The target is a bacterial antibiotic biosynthesis monooxygenase.

Target sequence: MYGLIGRITTAPGKRDELIAILTPGGTMAGCISYVVAKATDDADAIYVTEVWESSEAHRASLALPQVKDAISRGRLLIAKFETIAATEPVGGIGI

Starting antibody Fv, with heavy and light chains each numbered sequentially: VH: QVQLVQSGAEVKKPGASVKVSCKAFGYTFTDYDIHWVRQAPGQGLEWVGWIYPGDGETNYAQKFQGRVTMTRDTSISTAYMELSRLRSDDTAVYYCARIDDEDGLSFIWGQGTMVTVSS VL: DIQMTQSPSSVSASVGDRVTIACRASESILYILNWYQQRPGKAPQLLIYAADALHSGVPSRFSGSGSGTDFTLTINSLQPEDFATYYCQQLLTRNVTFGGGTKLEIK

All structures and outcomes described here come from a model's predictions, and none has been measured.

The first variant, light L30I/Y31E/L91E, is predicted to weaken binding. It puts negative charges into CDR-L1 and CDR-L3 in place of an aromatic and an aliphatic side chain. The model cannot reliably place either this variant or the starting design on the target, so contacts do not explain the decline. The starting design remains the current lead.

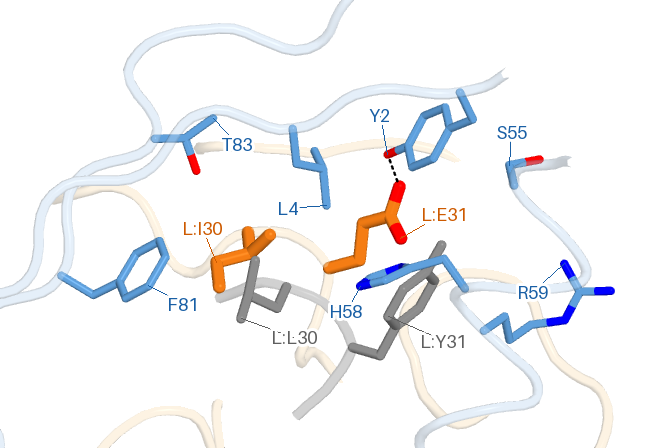
Light Y31E and L30I are shown with old side chains in gray, new ones in orange and target residues, including H58, R59 and F81, in blue. These views use one predicted model apiece and draw its polar contacts as dashes; the description keeps to bonds found in a majority of the models.

With heavy D103Y and light D52E/L92F, computed binding goes down. CDR-H3 and CDR-L3 each gain an aromatic ring, and an acid in CDR-L2 grows by one carbon. There is still no dependable complex to interpret, and the substitutions are dropped.

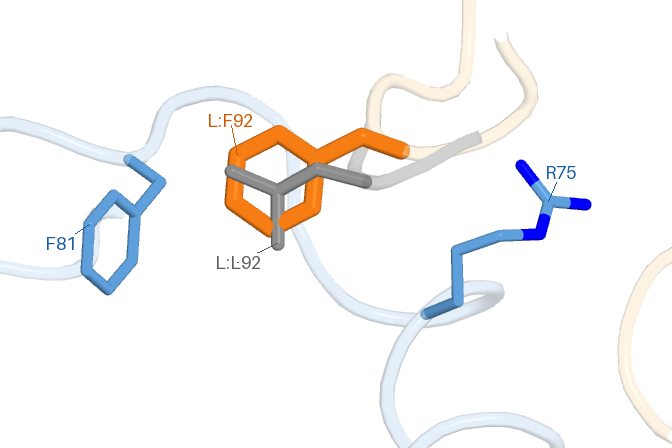
Light L92F is shown with target R75 and F81.

Heavy D103N with light S28Y/I32L leaves predicted binding about the same. Neutralizing one CDR-H3 acid while adding a ring and reshaping an aliphatic residue in CDR-L1 does not settle the antibody's position. The starting design stays in place.

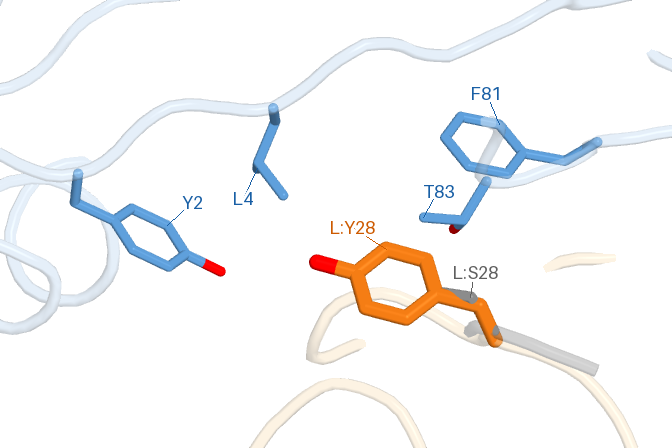
Light S28Y appears with target Y2, L4, F81 and T83.

Heavy D101L/G104Y with light L91G is more likely to bind, by the model. A well-defined complex now appears. In CDR-H3, heavy L101 rests against target S72 and heavy Y104 against target L62, both on helical surface. In CDR-L3, light G91 makes a backbone hydrogen bond to target R75. The heavy substitutions plausibly supply nonpolar packing, while removing the light leucine may let that loop approach the arginine. Their contributions cannot be separated, and all three pass into the current lead.

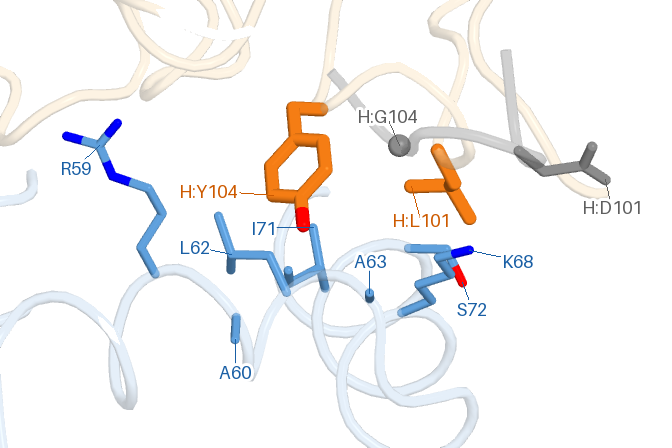
Heavy G104Y and D101L are shown with target L62, K68, I71 and S72, with the old binder laid onto the new pose.

Heavy Y104E with light S28T/T93N is expected to be a weaker binder than this lead. In the lead, heavy Y104 covers target L62, light S28 only grazes target T83, and light T93 makes a backbone hydrogen bond to target R75. The variant has no reliable placement. Exchanging a ring for a charge beside a leucine is a reasonable suspect, though it is not tested alone.

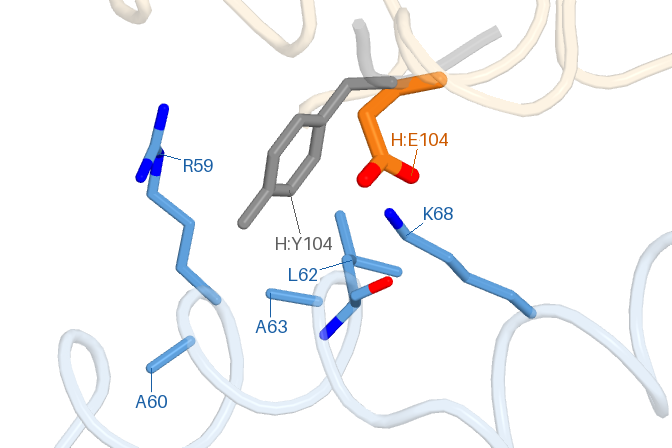
Heavy Y104E is shown with target R59, L62, A63 and K68.

Computed binding falls sharply with heavy L101Q and light L30N/Y31E/G91Q. Light Y31 in the current lead hydrogen bonds to target H58 and lies against target H58, R59 and L62, while light L30 brushes target L4 and T83. The variant replaces both, makes the heavy residue beside target S72 polar, and adds a long side chain where the light backbone meets target R75. Its position becomes uncertain, and with so many contacts disturbed, no single substitution can take the blame.

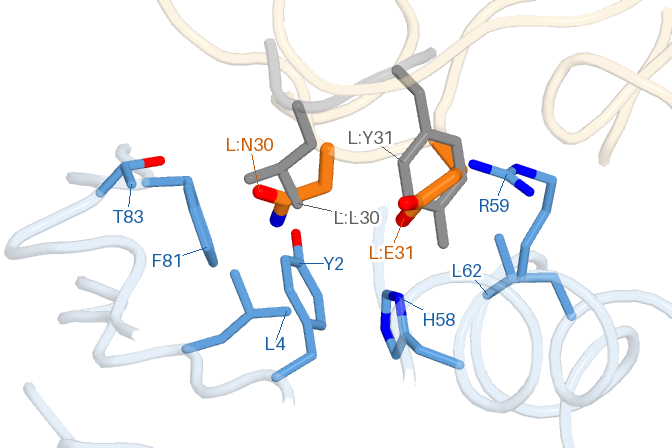
Light Y31E and L30N appear with target L4, H58, R59, L62 and T83.

Light E27R/D52Y/R94S is much less likely to bind, by the model. In the current lead, light D52 forms a salt bridge with target R59, and light R94 both leans on target L76 and hydrogen bonds to its backbone. Light E27 has only marginal contact with target F81. Tyrosine cannot keep the charge pair and serine lacks arginine's reach, which may be why no clear complex remains.

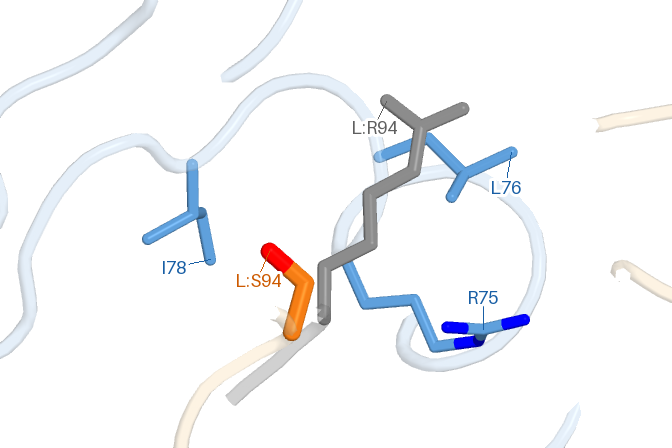
Light R94S is shown with target R75, L76 and I78.

Heavy D31G/L105D with light D52Y/L92K is predicted to weaken binding greatly. Two packing leucines become charged: heavy L105, which meets target I71, and light L92, which meets target F81 on a strand. The acid paired with target R59 is again removed, while heavy D31 has only a faint contact with target L76 to lose. The variant cannot be placed with confidence, possibly because charges are costly to bury against nonpolar residues.

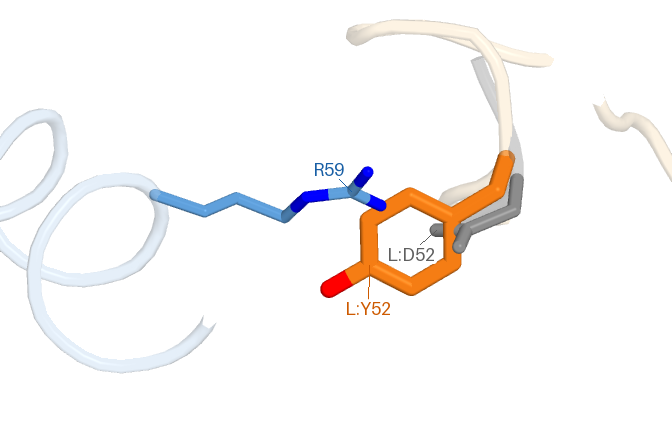
Light D52Y is shown with target R59, with the variant laid onto the earlier design's pose.

Heavy I99W/E102T with light Y31S/D52W is expected to be a far weaker binder. It removes two of the current lead's salt bridges, heavy E102 to target K68 and light D52 to target R59, along with the light Y31 ring. It also puts a bulky tryptophan where heavy I99 fits against target R75. Lost charge pairing and crowding could both contribute, but there is no trustworthy pose to check.

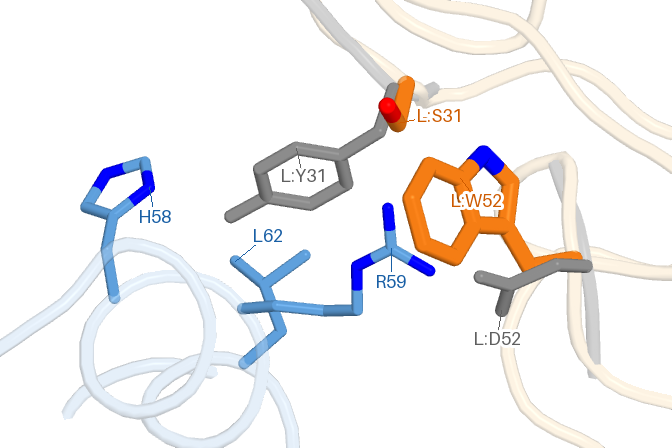
Light Y31S and D52W appear with target H58, R59 and L62, with the variant superimposed on the earlier design's pose.

For heavy D31F/L101F/Y104G, computed binding drops steeply. Glycine removes the ring that covers target L62. Phenylalanines replace heavy L101, beside target S72, and heavy D31, at the fringe of target L76. The binding mode is no longer defined, which suggests that rings added at these sites do not make up for the one removed.

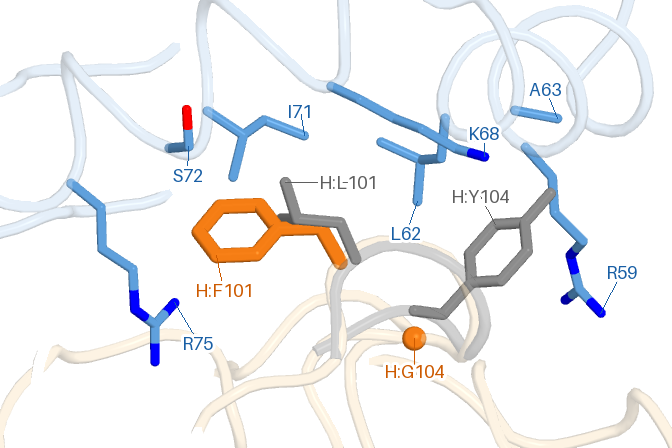
Heavy L101F and Y104G are shown with target L62, K68, I71 and S72, with the variant laid onto the earlier design's pose.

By the model, heavy L101I with light L30F/G91D/R94K is far less likely to bind. Two substitutions look conservative, yet isoleucine branches differently against target S72, and lysine lacks the broad hydrogen-bonding group that light R94 offers near target L76. Light L30F enlarges a peripheral residue, and light G91D adds an acid at the backbone contact with target R75. No reliable complex results, so the cause stays open.

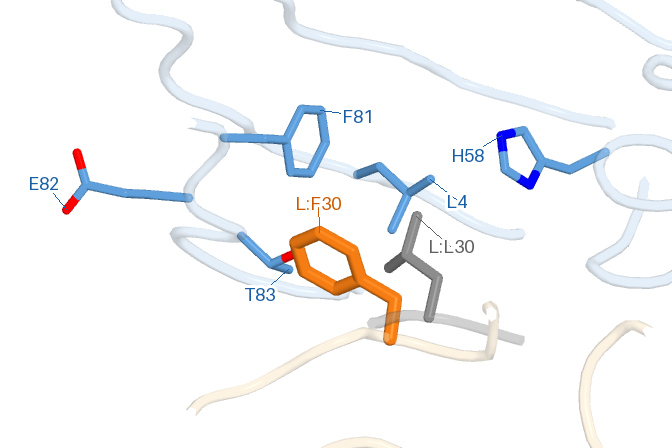
Light L30F appears with target L4, H58, F81 and T83, with the variant overlaid on the earlier design's pose.

Heavy L101D with light G91L/R94P is predicted to weaken binding by a wide margin. It returns the residues contacting target S72 and R75 to their starting identities. Proline also removes the arginine side chain that engages target L76 and may constrain CDR-L3. The model loses its clear placement, and the current lead is still the starting design plus heavy D101L/G104Y and light L91G.

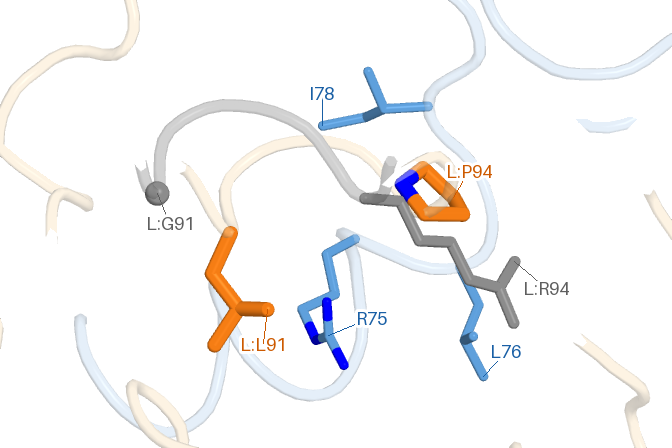
Light R94P and G91L are shown with target R75, L76 and I78.

With heavy D33E/D103T and light Y31E/A50E, computed binding goes up sharply. The antibody shifts, and each new glutamate pairs with a basic residue on the target's helices. In CDR-H1, heavy D33 hardly reaches target L76, whereas the longer E33 packs against it and forms a salt bridge with target R75. Light E31 gives up the tyrosine's contacts with target H58, keeps the packing against target R59 and L62, and adds a salt bridge to that arginine. In CDR-L2, light E50 trades alanine's backbone hydrogen bond to target R59 for a salt bridge with target K68. Heavy position 103 makes no steady contact before or after.

Elsewhere, heavy W50 takes over from heavy Y52 against target L76, heavy E57 pairs with target K14, and heavy Y104 hydrogen bonds to the backbone of target K68. Heavy L101 leaves target S72, and heavy E102 loses its bridge to target K68. Better charge matching is the likely reason for the gain, though no substitution is isolated. Light Y31E also occurs in two losing variants, so its value may depend on its partners and the pose. All four substitutions join the current lead.

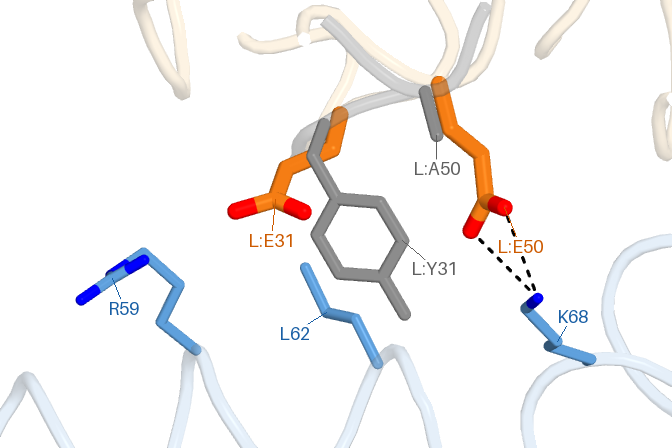
Light Y31E and A50E are shown with target R59, L62 and K68, with the old binder laid onto the new pose.

Light L30V/I32L/T93D is expected to be a much weaker binder than the new lead. In the shifted pose, light L30 packs against target L62 and F81, light T93 sits on target I78, and light I32 just skims target I71. Valine may be too short to span the first pair, and aspartate would be a poor neighbor for isoleucine. Both remain inferences, since the variant has no settled position.

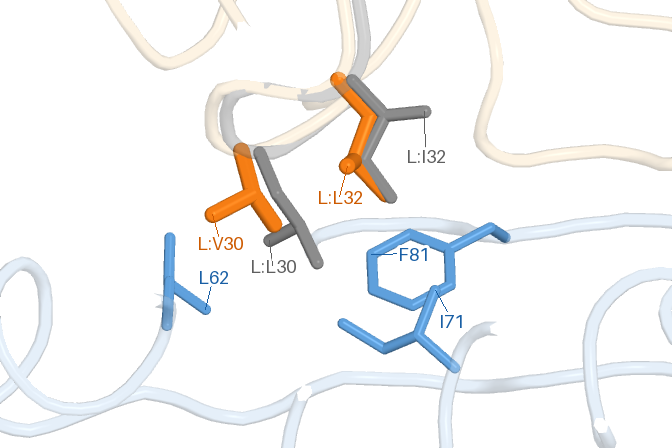
Light L30V and I32L appear with target L62, I71 and F81, with the variant laid onto the earlier design's pose.

Heavy E33D/L101D/Y104G, which restores three starting residues, makes binding far less likely, by the model. The shorter acid may no longer reach target R75. Glycine cannot reproduce heavy Y104's hydrogen bond to the target K68 backbone or its packing against target K68 and I71. Heavy L101 has no steady contact in the current lead, so contacts do not explain any part it plays. The complex becomes uncertain, and the lead is kept.

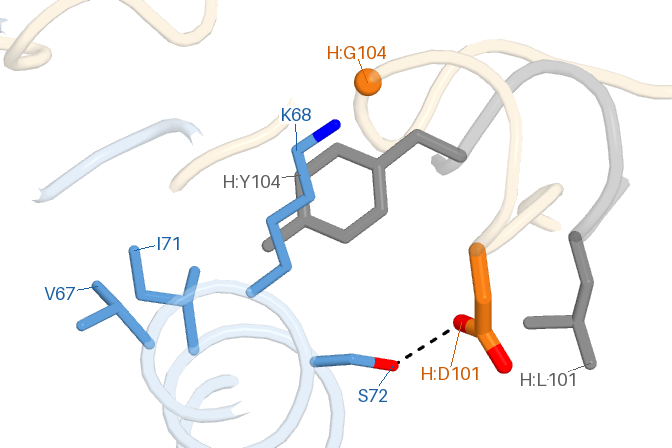
Heavy Y104G and L101D are shown with target V67, K68, I71 and S72.

Light A53I/G91T/T93V is predicted to strengthen binding. Light V93 packs against target I78 as threonine does, and replacing a hydroxyl with a methyl plausibly suits that nonpolar loop residue. Light position 91 stays in marginal contact with target R75, showing that glycine is not required in this pose. Light position 53 has no steady contact either way, and heavy Y104 loses its packing against target I71. The contacts therefore explain little of the gain. All three substitutions are carried forward.

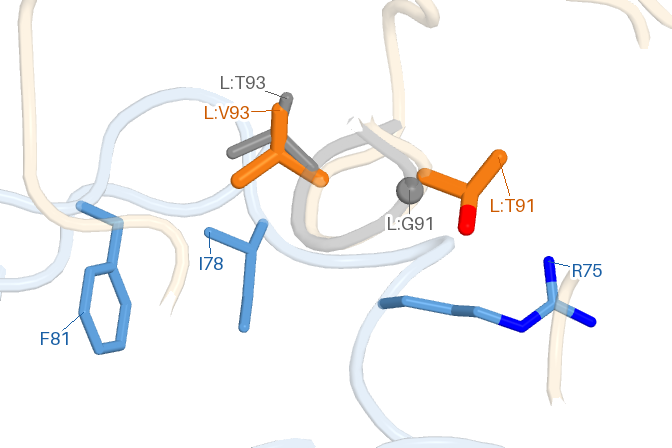
Light T93V and G91T are shown with target R75, I78 and F81.

This variant is the best design overall, with a confidently modelled interface, and it is expected to be a far stronger binder than the start. It carries heavy D33E/D101L/D103T/G104Y and light Y31E/A50E/A53I/L91T/T93V.

Final sequence: VH: QVQLVQSGAEVKKPGASVKVSCKAFGYTFTDYEIHWVRQAPGQGLEWVGWIYPGDGETNYAQKFQGRVTMTRDTSISTAYMELSRLRSDDTAVYYCARIDLETYLSFIWGQGTMVTVSS VL: DIQMTQSPSSVSASVGDRVTIACRASESILEILNWYQQRPGKAPQLLIYEADILHSGVPSRFSGSGSGTDFTLTINSLQPEDFATYYCQQTLVRNVTFGGGTKLEIK

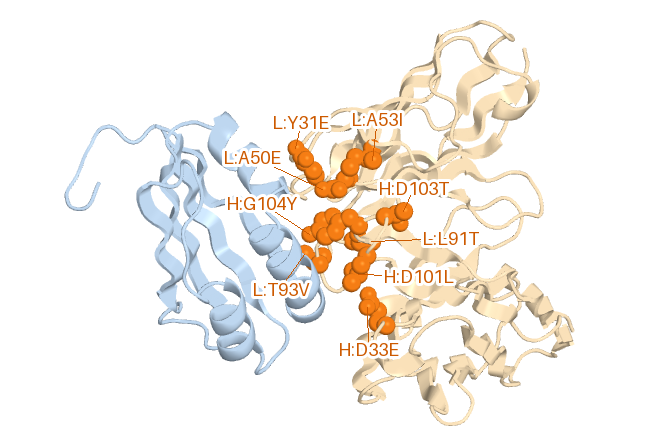
The whole final complex is shown with the target in pale blue, the binder in pale orange and side chains that differ from the start as orange spheres.

The predictions favor a binder that meets this target's basic helical residues with glutamates: heavy E33 for target R75, heavy E57 for target K14, light E31 for target R59 and light E50 for target K68. Alongside these pairs they favor aromatic and aliphatic packing. Heavy W50 covers target L76, heavy I99 and L105 lie against target R75, with the leucine also reaching target S72, and heavy Y104 both packs against target K68 and bonds to its backbone.

For the target's nonpolar residues, the favored partners are aliphatic: light L30 for target L62 and F81, light L92 for target F81, and light V93 for target I78. Light R94 is worth keeping as arginine. It lies against target A11, L76, I78 and A79 and hydrogen bonds to the target backbone at R75, L76 and I78.

The predictions argue against charges at the packing positions heavy 104 and 105 and light 92 and 93, and against removing acids that pair with the target. At light 91, only glycine and threonine appear in well-defined complexes. Every variant that replaces heavy L101 or light D52 also loses, although neither is among the final design's main contacts. Because all substitutions come in groups, these preferences are best supported as a combination and are less certain for any one position.